# Design review: a minibinder against a DUF6883 domain

The target was a DUF6883 domain-containing protein from Pseudomonadota, possibly one domain of it: MATMPNADFAVVEDGKLLAYILDPSHKDGWPKGLFLAAQGFNVLDVESVRDALLVHGRTNQVSETVQTAFGVKYRVDGPMRAPAGDVQVRTVWQIDTGQTAPRFVTMVPLPRRL

The starting design was an 83-residue minibinder: QDELEIILKLFDYQEKLLKKRGNEEGIKKLRKMKKEVEKEKDPRKRRYKVYTFFVPYVVETGDTDFVYAIFELLFPDWDDDDQ

Predicted complex (target, then binder):
Amino acid sequence: MATMPNADFAVVEDGKLLAYILDPSHKDGWPKGLFLAAQGFNVLDVESVRDALLVHGRTNQVSETVQTAFGVKYRVDGPMRAPAGDVQVRTVWQIDTGQTAPRFVTMVPLPRRL
Amino acid sequence: QDELEIILKLFDYQEKLLKKRGNEEGIKKLRKMKKEVEKEKDPRKRRYKVYTFFVPYVVETGDTDFVYAIFELLFPDWDDDDQ
């Protein structure tokens, strides 16, 4: 399996960090921020979280590719470096139709062992 | 509703763990917060209370079993990538 296309140009938008993953009140995001805190992230240090997500997307292989009406989604499974050690996560990225840079969609933890 | 029920199950799960470890001060704090969460009717404020209560716990202990329990209870299909 290869890494996702154009991984070096990937972006994590401020809205995905501030209004979703790290928003303590977001319906779907609040447990993800708690997960990151459990891995030793300072969730107020938004750039450390952004960097970890970008590194995860650049350094792990695509586990699944999904064609959508708006572009191509890439599921990327593998270890994410966190202050408390490596943790298995899935990040999801999308290259929108007509664009070249993958944008961060979401992150979920994976079972510790499969 | 369903979210509140699940949150209260997480408090019950955590209480069992603290009892096993004899952490009486932790149990007192947990029960106090559980009452505050039960009273809070605004879902956003409730999530905020739960999140801010448990951040120190997970940071201090690294209790990943607790965090995975959250995902299993709230997101039975927690591999969702829809945003």
């Amino acid at each position: 399996m290869a890494t996702m296309p154009n991984a070096d140009f990937a972006v994590v938008e401020d809205g995905k960090l501030l209004a979703y993953i790290l928003d303590p009140s977001h319906k779907d995001g609040w447990p993800k921020g708690l997960f990151l805190a459990a891995q030793g992230f300072n969730v107020l240090d938004v750039e450390s979280v952004r960097d970890a997500l970008l590194v995860h997307g650049r350094t792990n292989q695509v586990s699944e590719t999904v064609q959508t009406a708006f572009g191509v989604k890439y599921r990327v499974d593998g270890p994410m470096r966190a202050p408390a050690g490596d943790v298995q996560v899935r990040t999801v990225w999308q290259i929108d139709t007509g664009q070249t840079a993958p944008r961060f969609v979401t992150m979920v933890p994976l079972p510790r062992r499969l | 509703q369903d979210e509140l029920e699940i949150i209260l199950k997480l408090f019950d799960y955590q209480e069992k763990l603290l009892k096993k470890r004899g952490n009486e001060e932790g149990i007192k704090k947990l029960r106090k917060m559980k009452k505050e969460v039960e009273k809070e009717k605004d879902p956003r404020k409730r999530r905020y209370k739960v999140y801010t209560f448990f951040v120190p716990y997970v940071v201090e202990t690294g209790d990943t079993d607790f965090v995975y329990a959250i995902f299993e209870l709230l997101f039975p299909d927690w591999d969702d990538d829809d945003q």

The site centered on the target helix W30–Q39, the loop before it, and a proline-rich stretch, V108–R112. Binder helix 3 lay across target P24, W30 and L34, helix 4 covered target P31, F35 and P109, and the binder's tail reached target P111. All structures and outcomes here are a structural model's predictions, plausible but untested by experiment.

## Step 1: Y68->N, D81->E

With Y68->N and D81->E, the binder was predicted to bind more weakly than the start. In helix 4, Y68 had rested against target F35, P109 and R112, while D81 in the tail paired with target R75. Neither replacement held a contact and the pose shifted, so the start remained the working design.

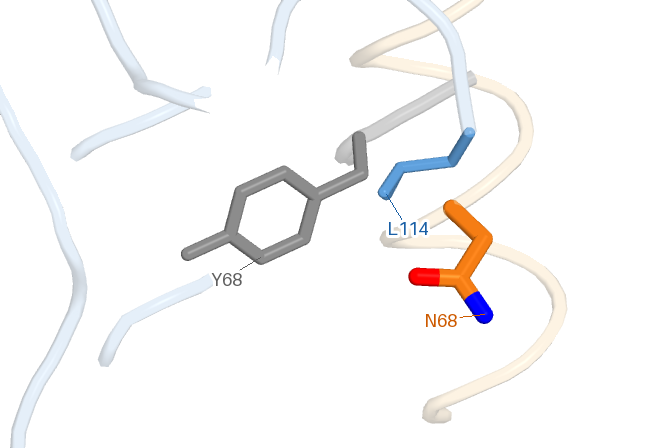
Y68->N near target L114, with the old binder laid onto the new pose (old side chain gray, new orange, target blue). These views use one predicted model apiece and draw its polar contacts as dashes; the description keeps to bonds found in a majority of the models.

## Step 2: R44->A, Y51->F, Y68->F

These three mutations weakened predicted binding and were dropped. Alanine lost R44's salt bridge to target D23, and F51 lost contact with target W30. F68 kept only target R112, giving up F35, P109 and a hydrogen bond to the L110 backbone. Any of these losses could have mattered.

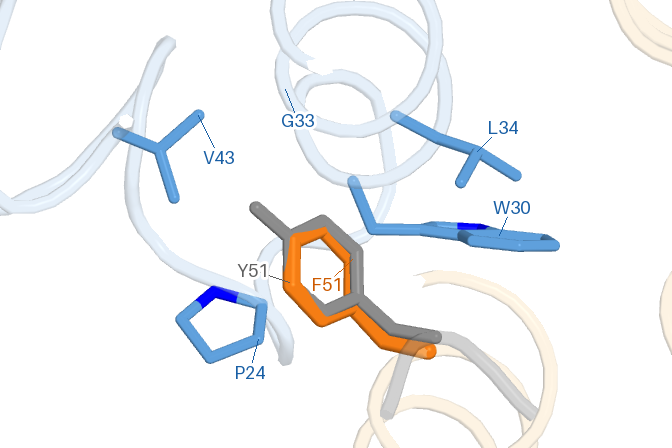
Y51->F among target P24, W30, G33 and L34.

## Step 3: Y48->K, L74->R

The model predicted tighter binding for this pair, and both entered the working design. K48 touched target P24 as tyrosine had. In helix 4, R74 traded leucine's contact with target W30 for a salt bridge to D28 and a hydrogen bond to the K27 backbone. Those polar bonds may have helped despite target K27's nearby positive charge.

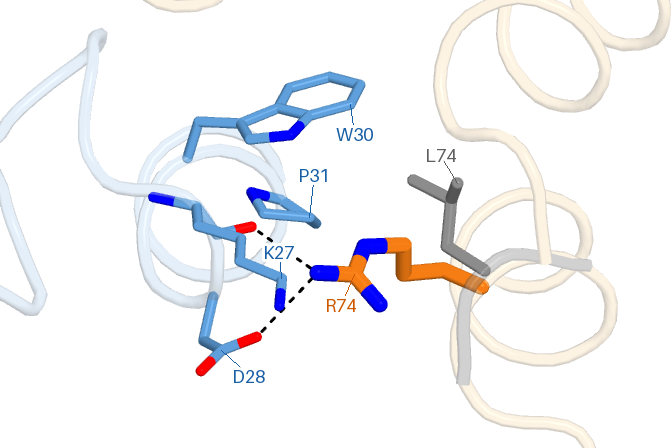
L74->R beside target K27, D28 and W30.

## Step 4: R44->K, Y51->F

Predicted binding was essentially unchanged by R44->K and Y51->F, and neither was kept. K44 stayed against target S25 without the backbone hydrogen bond. F51 retained all of tyrosine's packing partners, suggesting that the hydroxyl was dispensable.

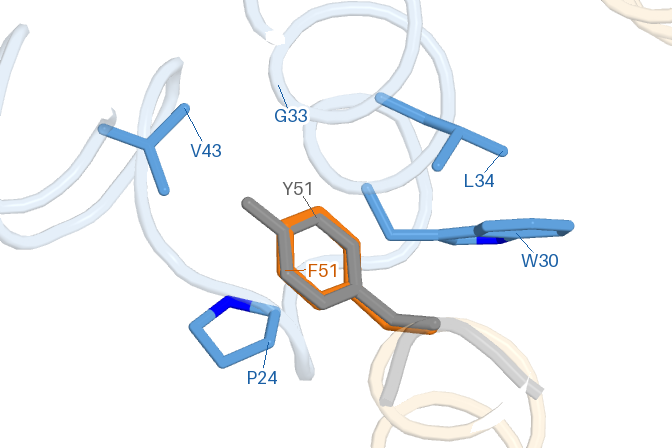
Y51->F with target P24, W30, G33 and L34.

## Step 5: R44->E, R74->V

Replacing both arginines was predicted to make binding far weaker. E44 only grazed target S25, and V74 lost the bonds to target K27 and D28. Removing positive charge beside a target loop carrying D23 and D28 was a plausible cause.

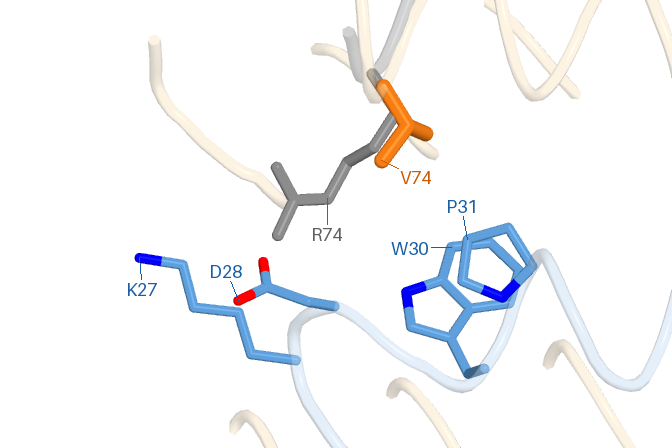
R74->V near target K27, D28, W30 and P31.

## Step 6: D65->Q, V67->F, Y68->Q

This helix 4 variant was predicted to bind far more weakly and could not be placed reliably. Previously, D65 had paired with target R112, and both V67 and Y68 had covered target F35. Lost charge pairing, a missing ring or crowding by F67 could each have contributed.

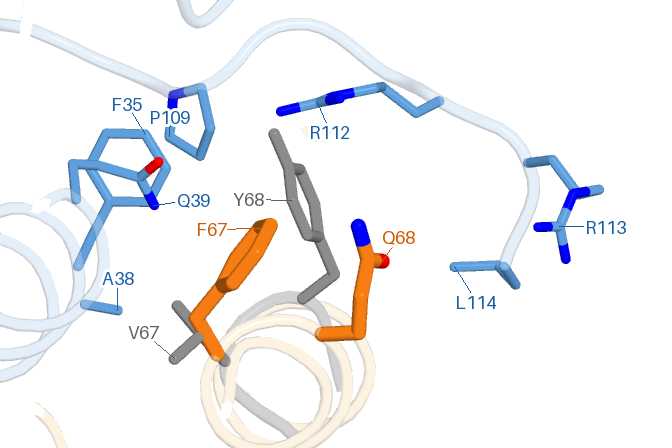
Y68->Q and V67->F with target F35, P109 and R112.

## Step 7: Y51->S, D65->Q

Weaker binding was predicted for Y51->S with D65->Q. Serine hydrogen-bonded to the backbone of target P24 but no longer reached W30, G33 or L34. Neutral Q65 lost the salt bridge to target R112. The new bond apparently did not repay these losses.

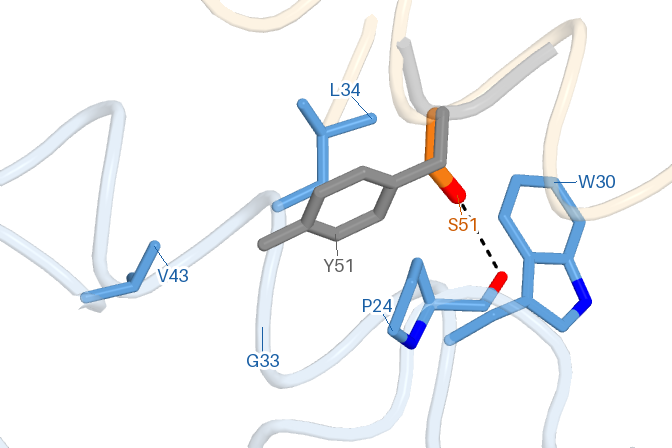
Y51->S among target P24, W30, G33 and L34.

## Step 8: V55->P, Y68->F, D81->P

Together these gave far weaker predicted binding and no trustworthy pose. V55 had only brushed target L34 and D81 had no stable partner, whereas Y68 had met target F35, P109 and R112. Proline lacks the backbone hydrogen that helices rely on, so P55 may have distorted helix 3.

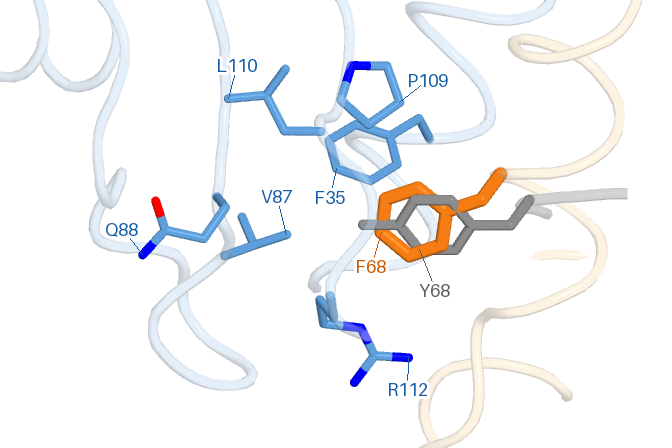
Y68->F with target F35, P109, L110 and R112.

## Step 9: V58->I, R74->L, D80->K

This combination was predicted to bind about as tightly as the working design and was set aside. I58 kept target L34 and A38 but lost A37, while L74 and K80 had no lasting contacts. New packing by binder V55, T64 and V67 along the target helix may have offset the loss of R74's bonds.

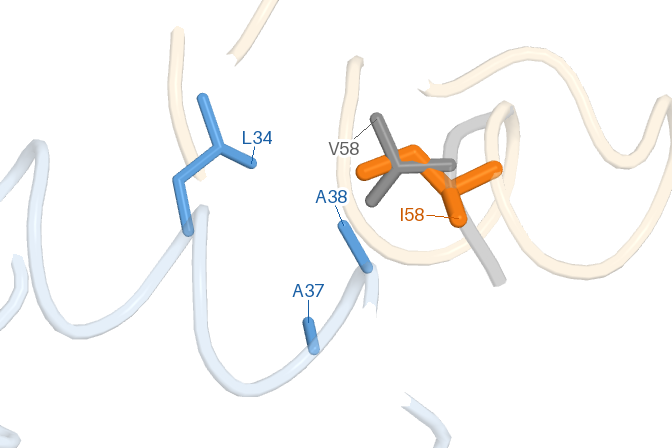
V58->I beside target L34, A37 and A38.

## Step 10: W78->Y, D81->I, D82->R

With these tail mutations the binder was predicted to bind more tightly, and all were carried forward. Y78 gave up target L110 but hydrogen-bonded to the P109 backbone. I81 lay against target P111 and bonded through its own backbone to target R90. R82 met target L110 and bonded to the P111 backbone, despite target R113 nearby. Trading two largely idle aspartates for packing and hydrogen bonds probably suited this proline-rich stretch.

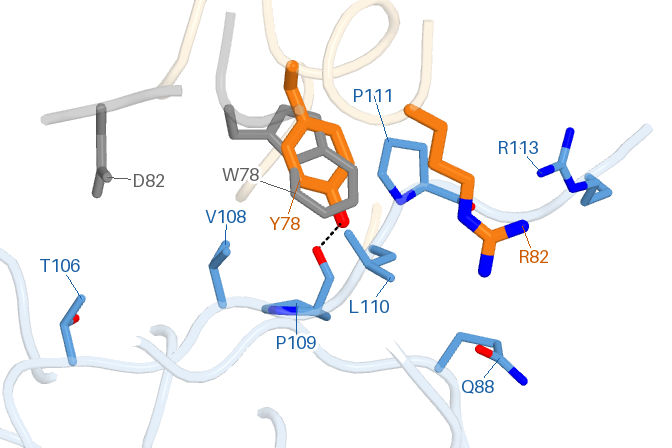
W78->Y and D82->R along target P109, L110, P111 and R113.

## Step 11: Y51->F, I70->L

Predicted binding tightened with Y51->F and I70->L, which both joined the working design. F51 kept target P24, G33 and L34 but not W30, and L70 touched target W30 and P31 as isoleucine had. Binder I81 also lost its bond to target R90, so the contacts did not explain the gain.

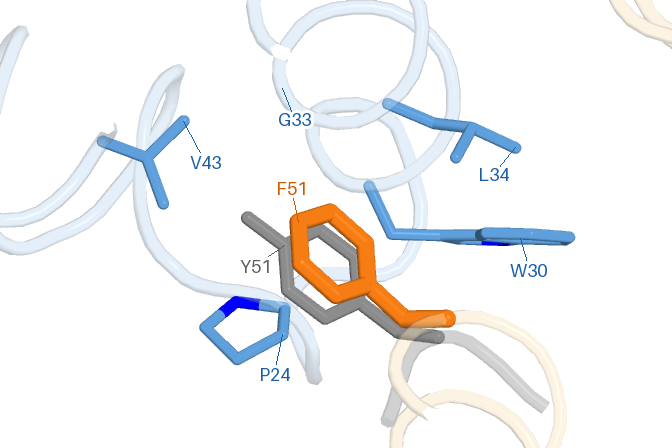
Y51->F near target P24, W30, G33 and L34.

## Step 12: V50->R, I81->E

Introducing these two charges made predicted binding far weaker, with no dependable pose. V50 in helix 3 had sat against target W30, and I81 had lightly touched target R90, L110 and P111. A long, charged arginine may have fitted poorly in valine's place, though its effect was not isolated.

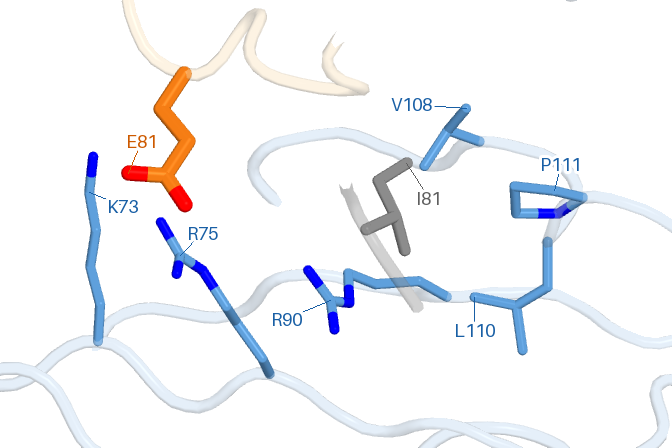
I81->E near target R90, L110 and P111, with the variant laid onto the earlier design's pose.

## Step 13: E3->R, F71->R

The double arginine variant was predicted to bind far more weakly. R3 in helix 1 gained a salt bridge to target D28. R71 bonded to the target P109 backbone but abandoned target P31, K32, F35 and V108. That largely nonpolar patch probably suited phenylalanine better.

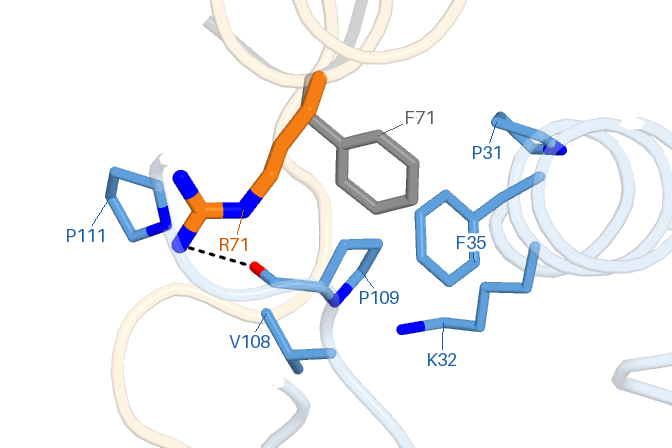
F71->R among target P31, K32, F35, V108 and P109.

## Step 14: E3->Q, D65->L, L70->P

Far weaker binding was predicted for this set, and its placement was uncertain. E3 had been peripheral, but D65 had paired with target R112 and L70 had covered target W30 and P31. Leucine could not form that salt bridge, and proline may have disrupted helix 4.

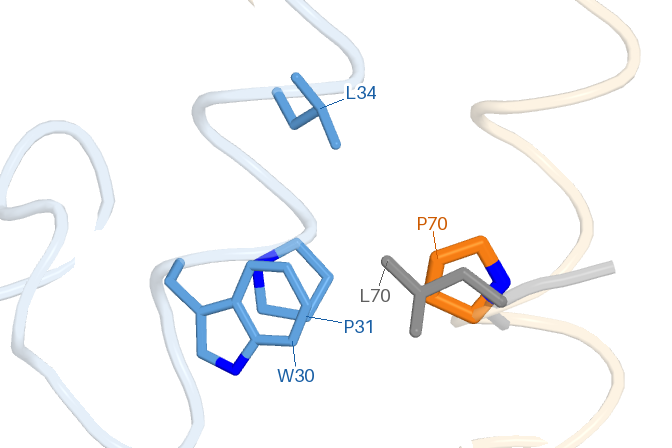
L70->P with target W30, P31 and L34.

## Step 15: F71->Y, R74->D

These mutations were predicted to weaken binding greatly, and the pose moved. Y71 hydrogen-bonded to the backbones of target P31 and K32 but lost F35 and V108. D74 lost arginine's bonds to target K27 and D28. An ill-fitting hydroxyl and repulsion from target D28 were both plausible causes.

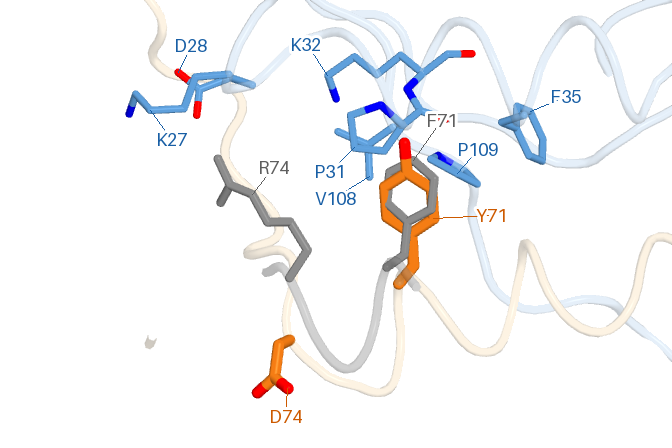
F71->Y and R74->D with target K27, D28, P31, K32 and F35.

## Step 16: V50->T, V59->A, F75->H

The resulting binder was predicted to bind far more weakly. T50 still met target W30, A59 still skimmed target A37, and H75 lost target P31. These modest changes did not account for so large a drop, although threonine's hydroxyl may have been costly to bury.

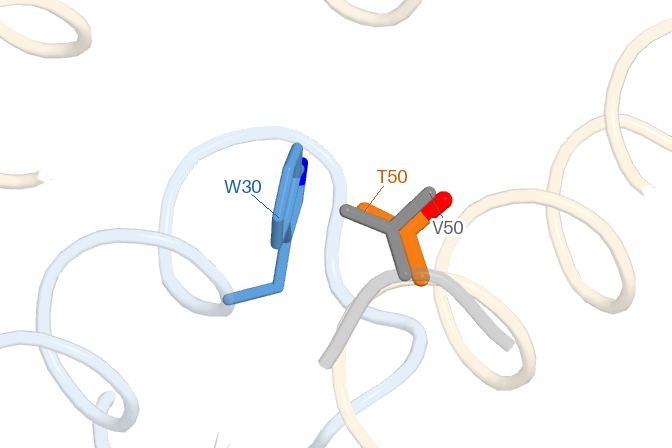
V50->T beside target W30.

## Step 17: D65->W, D79->W

Adding two tryptophans weakened predicted binding. In the tail, W79 gained packing against target P109, L110 and P111, but binder Y68 and Y78 lost contacts on that same stretch. W65 also forfeited the salt bridge to target R112. The new packing seemed to displace existing packing rather than add to it.

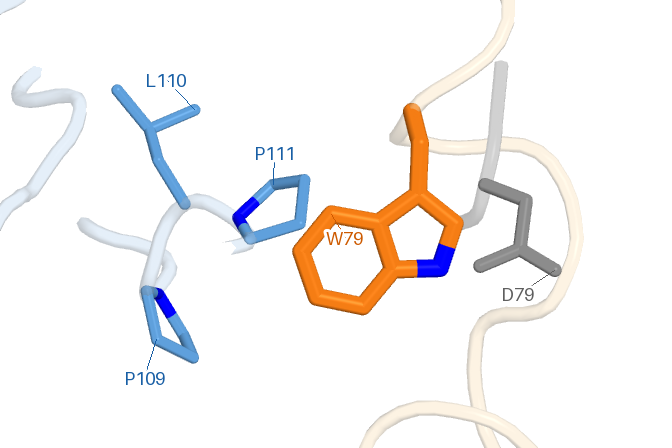
D79->W along target P109, L110 and P111.

## Step 18: E25->K, I81->Q, R82->K

This variant was expected to bind more weakly than the working design. Position 25 in helix 2 stayed out of contact. Q81 hydrogen-bonded to target R75 and R90, and K82 grazed target R75. Binder F71 lost target V108, but the contacts offered no clear explanation.

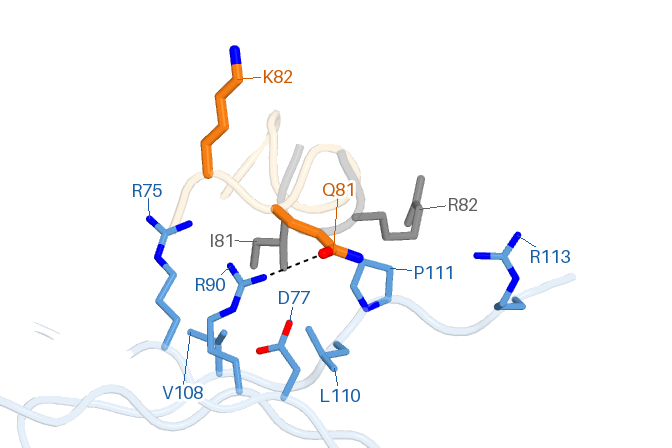
I81->Q and R82->K near target R75, R90 and V108.

## Step 19: K20->R, R21->E, F75->D

Tighter binding was predicted for these mutations, and all were kept. Positions 20 and 21 in helix 1 had no stable target contact before or after, and D75 gave up phenylalanine's contact with target P31. The benefit may have been indirect: binder R74 now met target P31, binder I81 regained its bond to target R90, and binder R82 settled against target L110.

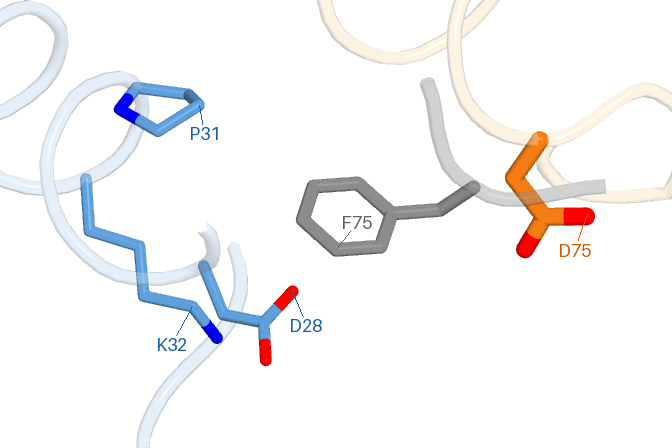
F75->D near target D28, P31 and K32.

## The final design

The design from step 19 was best overall and was predicted to bind far more tightly than the start. It carried K20->R, R21->E, Y48->K, Y51->F, I70->L, L74->R, F75->D, W78->Y, D81->I and D82->R.

Final sequence: QDELEIILKLFDYQEKLLKREGNEEGIKKLRKMKKEVEKEKDPRKRRKKVFTFFVPYVVETGDTDFVYALFELRDPDYDDIRQ

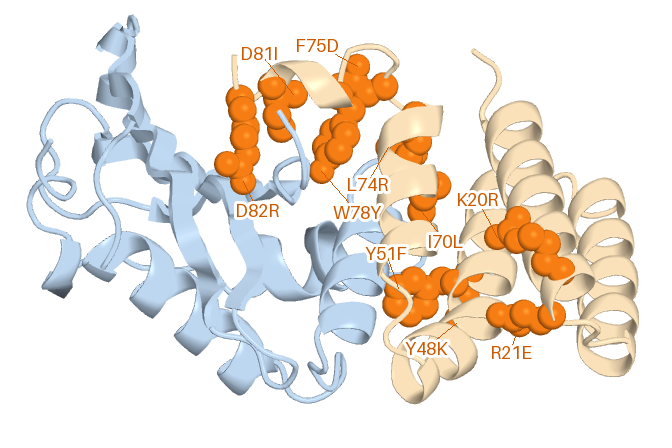
The final complex, with the target pale blue, the binder pale orange and side chains that differ from the start as orange spheres.

## What this target wants

Because every step combined mutations, preferences at single positions remain inferences. The predictions favored a nonpolar center: binder V50 and L70 against target W30, an aromatic ring at binder 51 over target P24 and L34, and binder Y68 and F71 spanning target F35 and P109.

Around that center they favored complementary charges, with binder R44 and R74 facing target D23 and D28, and binder D65 facing target R112. Lysine at 44 and leucine at 74 were each tolerated in one combination. In the tail, Y78, I81 and R82 together supplied packing and backbone hydrogen bonds around target P109–P111.

The predictions disfavored variants with proline in the interface helices, polar replacements at binder 50, 68 or 71, serine at 51, acids at 44 or 74, or loss of D65. New hydrogen bonds did not rescue predicted binding when central aromatic packing was lost.